# An antibody Fv against a helical site on a bacterial GTP-binding protein

An arginine projected from a helix amid histidines and acidic residues, offering a binder both a positive charge and a broad surface for packing. It belonged to the target, a GTP-binding protein from Gammaproteobacteria, whose sequence here may represent a single domain.

Target sequence: MPLEHHALEREFPDDHATMHELLQHNVHFARLAAEYHHLDTRIYEVEDGRHALDDLQLHSLKMKRVALKDEIAQLLRAHQGG

Starting Fv: VH: QVQLQESGPGLVKPSETLSLTCTVSGFFSIDISYHWVRQAPGKGLEWLGVILYNGIANYNTPFTSRLTISVDTSKNQFSLKLSSVTAADTAVYYCARRESSDFAHWGQGTLVTVSS VL: EIVLTQSPDFQSVTPKEKVTITCRASQSVDSFLHWYQQKPDQSPKLLIKHASTLESGIPSRFSGSGSGTDFTLTINSLEAEDAATYYCQQDDFPQLTFGQGTKLEIK

A model of the two together, with the target as the first chain:
């Protein structure tokens, strides 16, 4: 399987307009998005072989990425649902 | 052979906005981020913030209210605007490119002096 | 915020000596700590990435070690050209931070 980034725009394909609005107007959302990209890039570096982490360390990073994605999803839903 | 070059005015008056541009010889991608770092005369390095190719930015907390970083991928440029400057903002400003987790590529730096 | 504290702030050293600079993080940064050299009027130059990996083109007299909170940069046989200020930098957290710097001068 080819190695792929888990970019936010790919993970939330139906929410681009909401995401764009929150990135411009919500400092907390923008920080979470930056944290997610930071973490995703780190995971990609490890899986691409450019930095070595053991399996437990890599698993921990992946769980953090899931948690950040879930938090971002909650903010996206809250903005749409009011 | 990635190269970065800062440009902008070297003198800015107090209370005005400091504006700099970094031109990058290379392409933008999802795993590359662009940063501003400054260094006051005789002082250490201070990270200001980051911008990604898609406009996602993160700022060092003390600068959140005054700092905007933006990117124009069609021009291979990213920029910094720091509002309401004082003499404390006098520094050499560096742009830097981070691939993965390290800063291997830096601009040469540009001194910005805040003075009447 | 992750605070990086370097020791010493300043050291006057003799050529061919072994020099050790330390960096202590206020909380664990795993191995995501990097070392830079900066000479007067120059941009920082990456020396060591991920605590211990020597950047391409950097002399083998430079080495790095550590993980978690305690890190060391070592210059095994100091040369006159190594007179510079050295910084550690962490990026385990998206709010990146630098140490305050360690200035080395040659006697």

All structures and effects on binding described here were computed predictions, not measurements. Numbering is sequential along each chain. Binder residues are marked heavy-chain or light-chain, and all others belong to the target.

In the starting design, the first lead, target Arg42 lay against light-chain Phe32 and formed a salt bridge with light-chain Asp92. Heavy-chain CDR-H3 reached His38, Glu45 and Arg50, while CDR-H2 covered Leu23, Ala33, Ala34 and His37.

## Candidate 1: light-chain P94I

The P94I variant was predicted to perform worse than the starting design. Light-chain Pro94, in CDR-L3, had rested against Glu35 and His38, whereas the isoleucine variant could not be placed reliably. Proline's rigidity may have helped the loop in this particular background. The mutation was dropped.

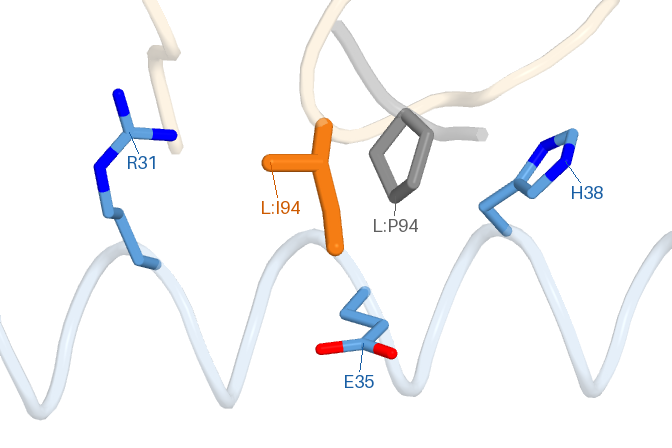
Light-chain P94I, with the old side chain in gray, the new one in orange, and target Arg31, Glu35 and His38 in blue. Throughout, dashed lines are the polar contacts of just the one model drawn; the description keeps to bonds found in a majority of the models.

## Candidate 2: light-chain F93L and P94T

Together, F93L and P94T seemed not to matter for predicted binding. Light-chain Phe93 had only grazed His38; leucine touched Glu35, His38, Leu39, Arg42 and Lys64, with a backbone hydrogen bond to His38. The neighboring threonine kept only proline's contact with Glu35.

Elsewhere, light-chain Asp91 and Asp92 lost backbone hydrogen bonds, the latter also lost its salt bridge, and heavy-chain Asp102 approached the like-charged Glu45. Gains and losses plausibly cancelled, and the current lead stayed.

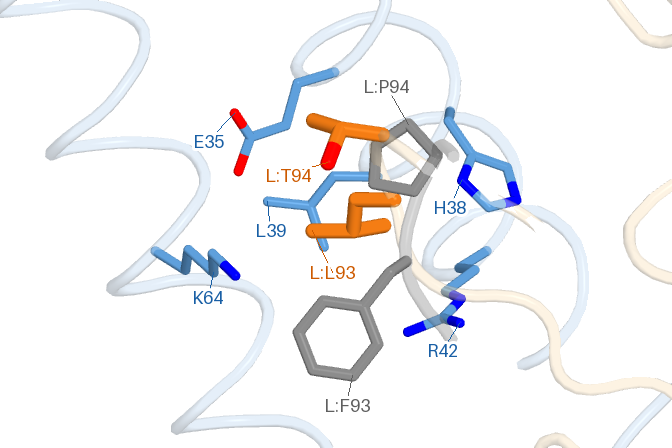
Light-chain F93L and P94T beside target Glu35, His38, Leu39, Arg42 and Lys64.

## Candidate 3: light-chain F32L

With F32L, predicted binding dropped sharply. Light-chain Phe32, in CDR-L1, had lain against Arg42 and His51, and no dependable binding geometry emerged with leucine. Arginine and histidine both pack well against flat rings, suggesting that hydrophobicity alone was insufficient. Phenylalanine was retained.

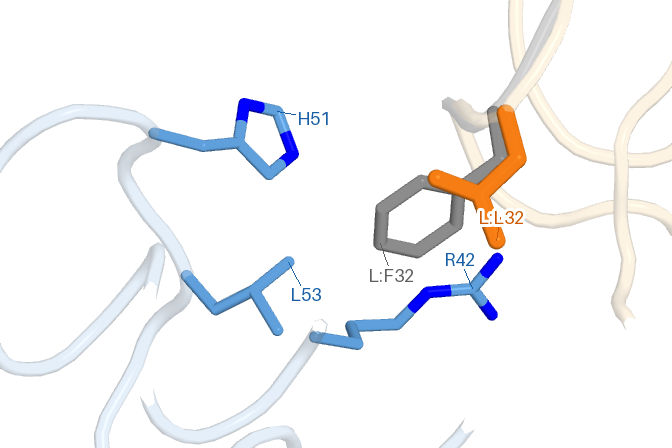
Light-chain F32L laid onto the earlier pose, with target Arg42, His51 and Leu53.

## Candidate 4: heavy-chain I30Y

Carrying I30Y, the modelled complex appeared more stable than that of the current lead. Heavy-chain Ile30, in CDR-H1, had touched His5 and Ala7 in a target loop. Tyrosine kept these contacts and extended to the helix, packing against His37 and Thr41, with a hydrogen bond to Asp40 and a backbone hydrogen bond to His37. Its long, hydroxyl-tipped side chain seemed suited to bridging loop and helix. This candidate became the current lead.

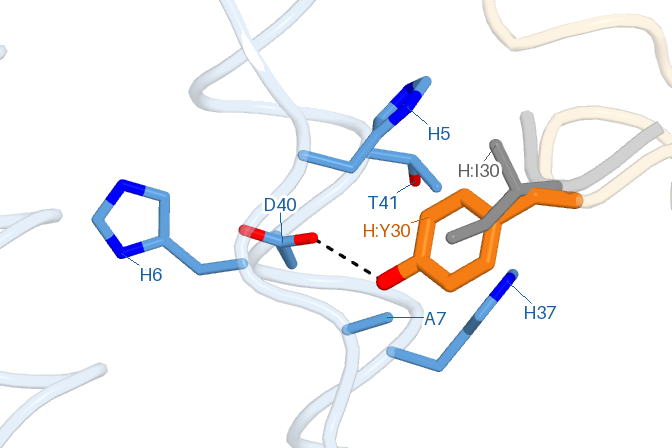
Heavy-chain I30Y among target His5, His6, Ala7, His37, Asp40 and Thr41.

## Candidate 5: light-chain S31V and D91V

Relative to the current lead, S31V with D91V was predicted to disfavor complex formation. In CDR-L1, valine replaced the hydrogen bond from light-chain Ser31 to His51 with simple packing. In CDR-L3, valine kept the backbone bond from light-chain Asp91 to His38 but lost its salt bridge and backbone bond to Arg42. These polar losses probably outweighed new contacts elsewhere, although neither mutation was isolated. Neither was kept.

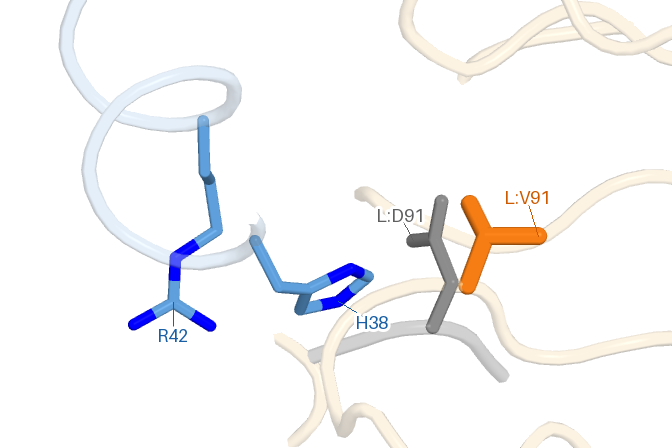
Light-chain D91V beside target His38 and Arg42.

## Candidate 6: light-chain F32W

The F32W variant performed on par with the current lead in the prediction. Light-chain Phe32 had contacted Arg42, His51 and Leu53; tryptophan kept the first two and exchanged Leu53 for Val46. A larger ring apparently served the same purpose without further benefit, and the lead was unchanged.

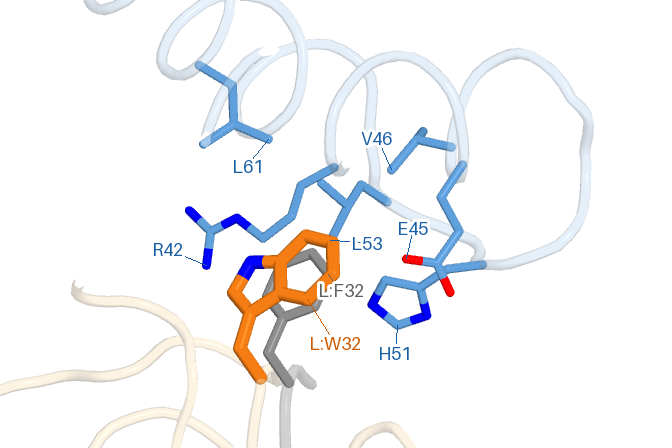
Light-chain F32W with target Arg42, Glu45, Val46, His51, Leu53 and Leu61.

## Candidate 7: heavy-chain S101K and light-chain H50T

The S101K and H50T pair seemed to hurt predicted binding badly. Light-chain His50, in CDR-L2, had hydrogen-bonded to Glu45 and touched His51; the shorter threonine kept only the His51 contact. Heavy-chain Ser101, in CDR-H3, had skirted Glu45, and lysine merely brushed Glu45, Arg50 and His51 without forming a salt bridge. Light-chain Ser31 also lost its bond to His51. Disruption of this polar network was a likely cause, and both mutations were discarded.

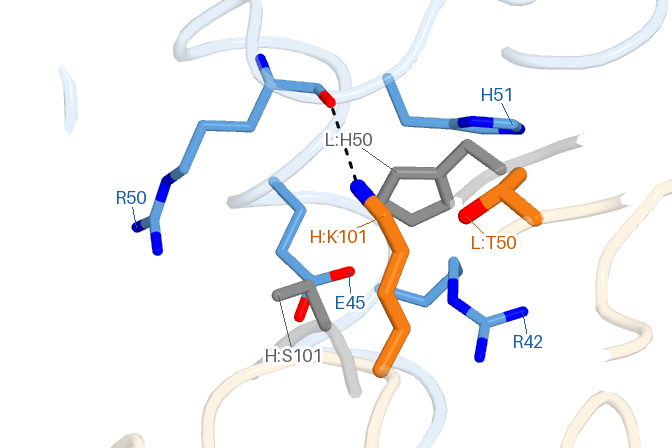
Light-chain H50T and heavy-chain S101K near target Arg42, Glu45, Arg50 and His51.

## Candidate 8: heavy-chain I56Y and light-chain P94Q

Given I56Y and P94Q, computed binding fell steeply. Heavy-chain Ile56, in CDR-H2, had covered Leu23, Ala33 and Ala34, and tyrosine lost Ala33. Glutamine in place of light-chain Pro94 gained a hydrogen bond to Glu35 but left His38. Light-chain Asp92 also lost its salt bridge, and heavy-chain Tyr30 its contact with Thr41. Either larger side chain might have shifted the fit, and neither was adopted.

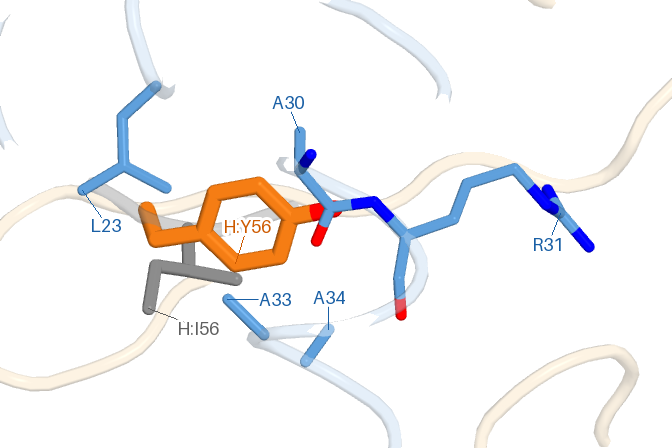
Heavy-chain I56Y beside target Leu23, Ala30, Arg31, Ala33 and Ala34.

## Candidate 9: light-chain F32Q

With F32Q, the modelled complex appeared far less stable than that of the current lead. Light-chain Phe32 had packed against Arg42, His51 and Leu53, but the glutamine variant had no well-defined placement. A flexible polar side chain seemed no better a substitute for the ring than leucine, so the lead stood.

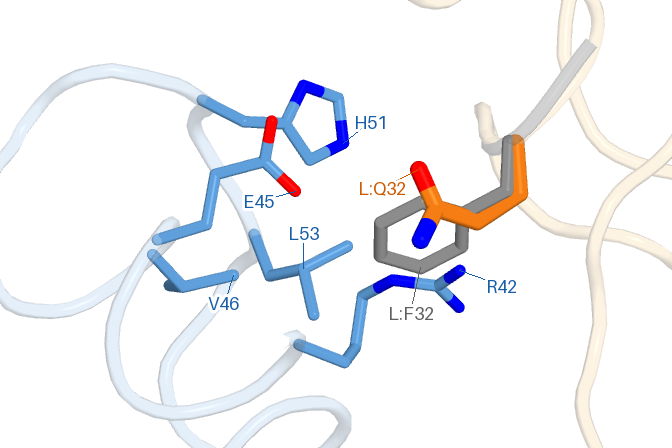
Light-chain F32Q laid onto the earlier pose, with target Arg42, Glu45, Val46, His51 and Leu53.

## Candidate 10: heavy-chain E99D and light-chain D91G

E99D with D91G was predicted to disfavor complex formation strongly. Heavy-chain Glu99, in CDR-H3, had made no consistent target contact, whereas light-chain Asp91 had engaged His38 and Arg42. The variant's position on the target was uncertain. Glycine removed a charge partner for Arg42 and may have loosened CDR-L3, but an indirect effect of the heavy-chain mutation could not be excluded. Both were dropped.

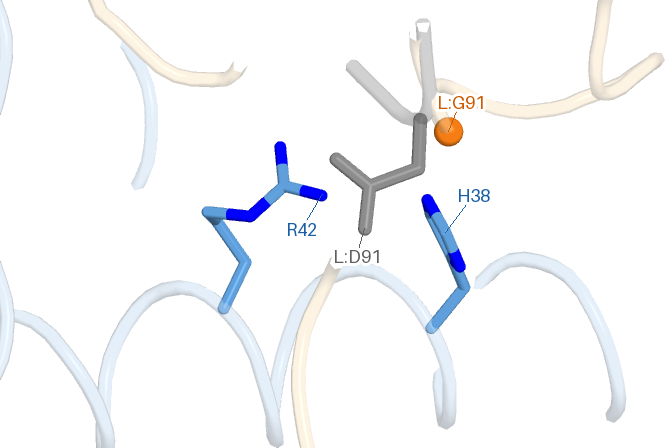
Light-chain D91G laid onto the earlier pose, with target His38 and Arg42.

## Candidate 11: heavy-chain Y30N

The Y30N variant was expected to perform far worse than the current lead. Heavy-chain Tyr30 had stretched from His5 and Ala7 to His37, Asp40 and Thr41, and asparagine yielded no trustworthy arrangement. Although able to form hydrogen bonds, it presumably lacked the reach and nonpolar surface needed here. Tyrosine remained.

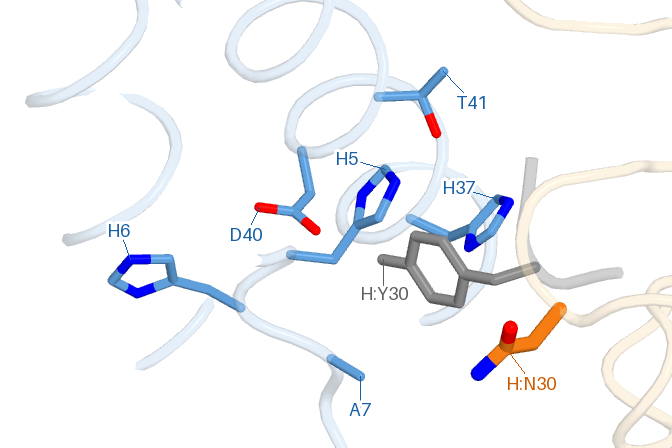
Heavy-chain Y30N with target His5, His6, Ala7, His37, Asp40 and Thr41.

## Candidate 12: light-chain F32W and D92L

Combining F32W with D92L seemed to help predicted binding. Light-chain Trp32 kept phenylalanine's contacts with Arg42, His51 and Leu53 and added Val46 and Leu61. Light-chain Leu92, in CDR-L3, gave up aspartate's salt bridge to Arg42 and made a backbone hydrogen bond to His38. Light-chain Asp30 also reached Gln57, while heavy-chain Asn54 lost a bond to Glu9.

Since tryptophan alone had been neutral, the gain appeared to need the leucine, acting either independently or by letting the ring settle against the hydrophobic patch. Both mutations entered the current lead.

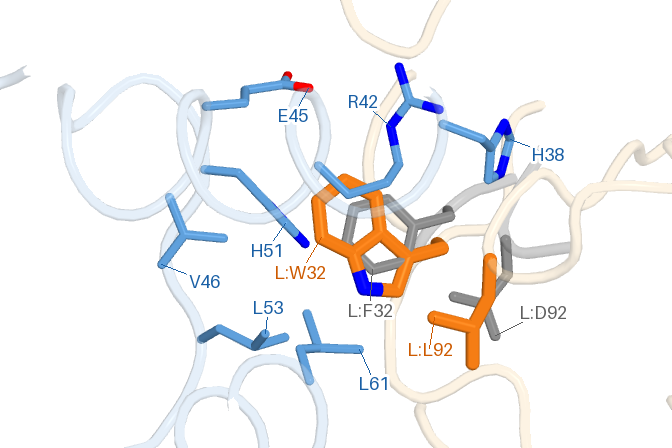
Light-chain F32W and D92L with target His38, Arg42, Val46, His51, Leu53 and Leu61.

## Candidate 13: heavy-chain D31R

Predicted binding dropped greatly with D31R. Heavy-chain Asp31, in CDR-H1, had hydrogen-bonded to His5. Arginine instead packed against and bonded to Tyr44, bringing its positive charge near Arg50. Heavy-chain Ser101 and light-chain His50 lost their hydrogen bonds to Glu45. Repulsion and these losses probably outweighed new salt bridges from heavy-chain Arg98 to Glu45 and light-chain Asp91 to Arg42. Aspartate was kept.

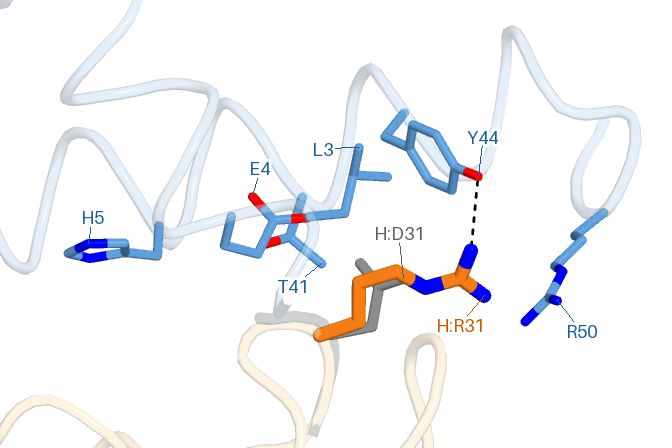
Heavy-chain D31R near target His5, Thr41, Tyr44 and Arg50.

## Candidate 14: heavy-chain L52I and light-chain D30E

Carrying L52I and D30E, the modelled complex appeared about as stable as that of the current lead. Heavy-chain Leu52, in CDR-H2, had touched Ala34 and His37; isoleucine kept only His37. Light-chain Asp30, in CDR-L1, had rested on Gln57, whereas glutamate only skimmed it and Leu53. Heavy-chain Tyr53 gained packing against Glu9, and light-chain Leu92 lost its bond to His38. These conservative mutations seemed tolerated but were not carried forward.

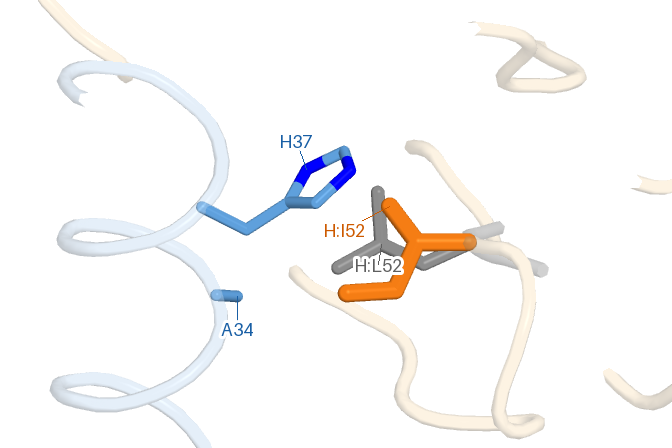
Heavy-chain L52I beside target Ala34 and His37.

## Candidate 15: heavy-chain Y30K and R98A

In the prediction, Y30K with R98A disfavored complex formation. Lysine sustained none of the loop and helix contacts of heavy-chain Tyr30. Replacing heavy-chain Arg98, in CDR-H3, removed a positive charge near Arg42, but alanine made no lasting contact. Losing the tyrosine plausibly cost more than any relief of repulsion returned, and the lead was unchanged.

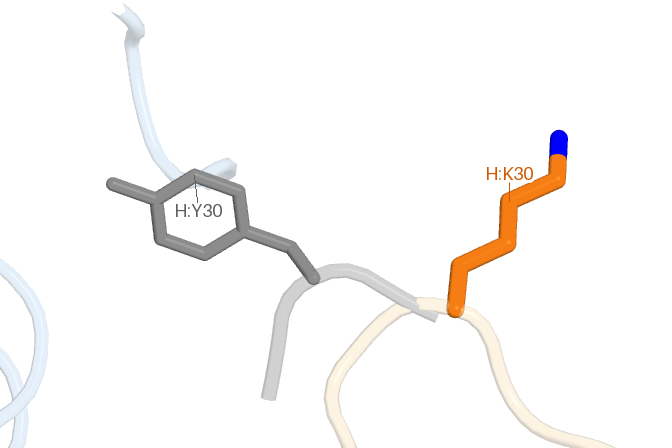
Heavy-chain Y30K, with the old binder laid onto the new pose and no target residue close enough to draw.

## Candidate 16: light-chain P94I

The P94I variant was predicted to perform better than the current lead. Light-chain Pro94 had touched Glu35 and His38; isoleucine kept His38 and exchanged Glu35 for Ala34, a more natural partner for a hydrocarbon side chain.

The same mutation had been unfavorable in the starting design. Heavy-chain Tyr30 and light-chain Trp32 and Leu92 had arrived since, and may have made proline's rigidity dispensable, though the contacts did not establish this. The candidate became the current lead.

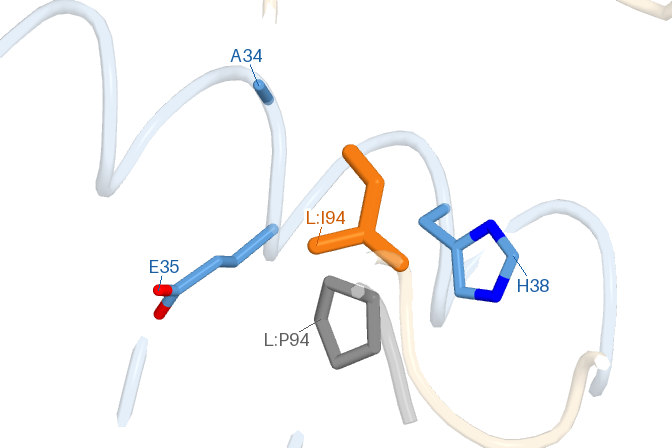
Light-chain P94I beside target Ala34, Glu35 and His38.

## Candidate 17: heavy-chain N54K

With N54K, predicted binding stayed level. Heavy-chain Asn54, in CDR-H2, had no persistent partner in the current lead. Lysine packed against Glu9 and formed a salt bridge with it, while heavy-chain Ile56 gained contact with Ala34. The costs of desolvating and ordering the lysine may have offset the attraction. The mutation was not retained.

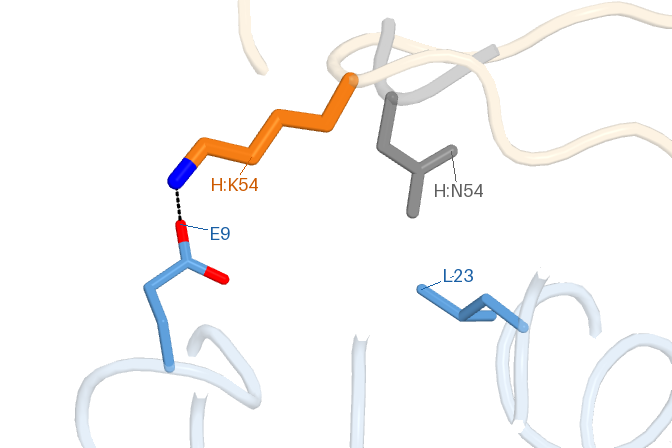
Heavy-chain N54K with target Glu9 and Leu23.

## Candidate 18: light-chain W32V and D91M

With W32V and D91M, the computed complex appeared much less stable than that of the current lead. Light-chain Trp32 had covered Arg42, Glu45, Val46, His51, Leu53 and Leu61, while light-chain Asp91 had bonded to His38 and paired with Arg42. The variant could not be positioned with confidence, perhaps because Arg42 lost its aromatic and acidic partners together. Neither mutation was kept.

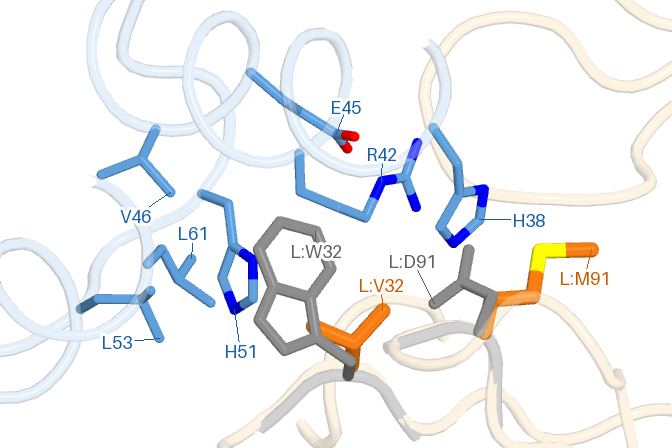
Light-chain W32V and D91M laid onto the earlier pose, with target His38, Arg42, Val46, His51, Leu53 and Leu61.

## The final design and the site's preferences

Candidate 16 was the best design overall, combining heavy-chain I30Y with light-chain F32W, D92L and P94I. Its predicted binding was far better than that of the start, and its interface was modelled with confidence.

Final Fv: VH: QVQLQESGPGLVKPSETLSLTCTVSGFFSYDISYHWVRQAPGKGLEWLGVILYNGIANYNTPFTSRLTISVDTSKNQFSLKLSSVTAADTAVYYCARRESSDFAHWGQGTLVTVSS VL: EIVLTQSPDFQSVTPKEKVTITCRASQSVDSWLHWYQQKPDQSPKLLIKHASTLESGIPSRFSGSGSGTDFTLTINSLEAEDAATYYCQQDLFIQLTFGQGTKLEIK

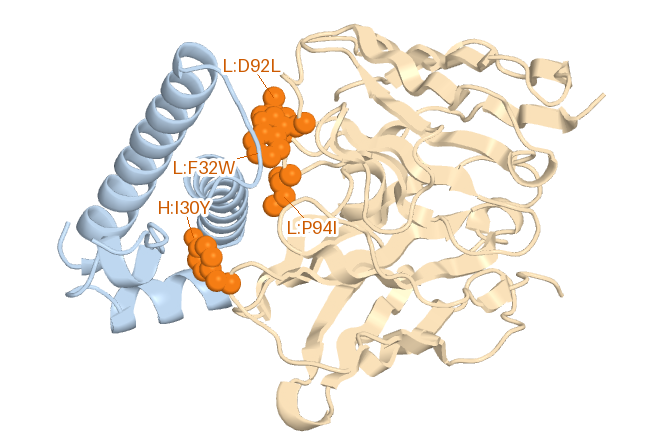
The whole final complex, with the target in pale blue, the binder in pale orange and side chains that differ from the start as orange spheres.

The predictions favored two aromatic anchors: tyrosine at heavy-chain position 30, bridging the His5 loop and the helix at Asp40, and a ring at light-chain position 32, covering Arg42 and His51. Tryptophan did best there when accompanied by light-chain Leu92. With those residues present, light-chain position 94 favored isoleucine against Ala34 and His38.

The favored designs also kept light-chain Asp91 beside Arg42, light-chain Ser31 beside His51, and light-chain His50 and heavy-chain Ser101 beside Glu45, although these polar residues were only mutated in pairs. Heavy-chain Leu52 and Ile56 supplied aliphatic packing. The predictions argued against nonaromatic replacements for either anchor, arginine at heavy-chain position 31 near Arg50, and mutations that stripped Glu45 of its hydrogen bonds.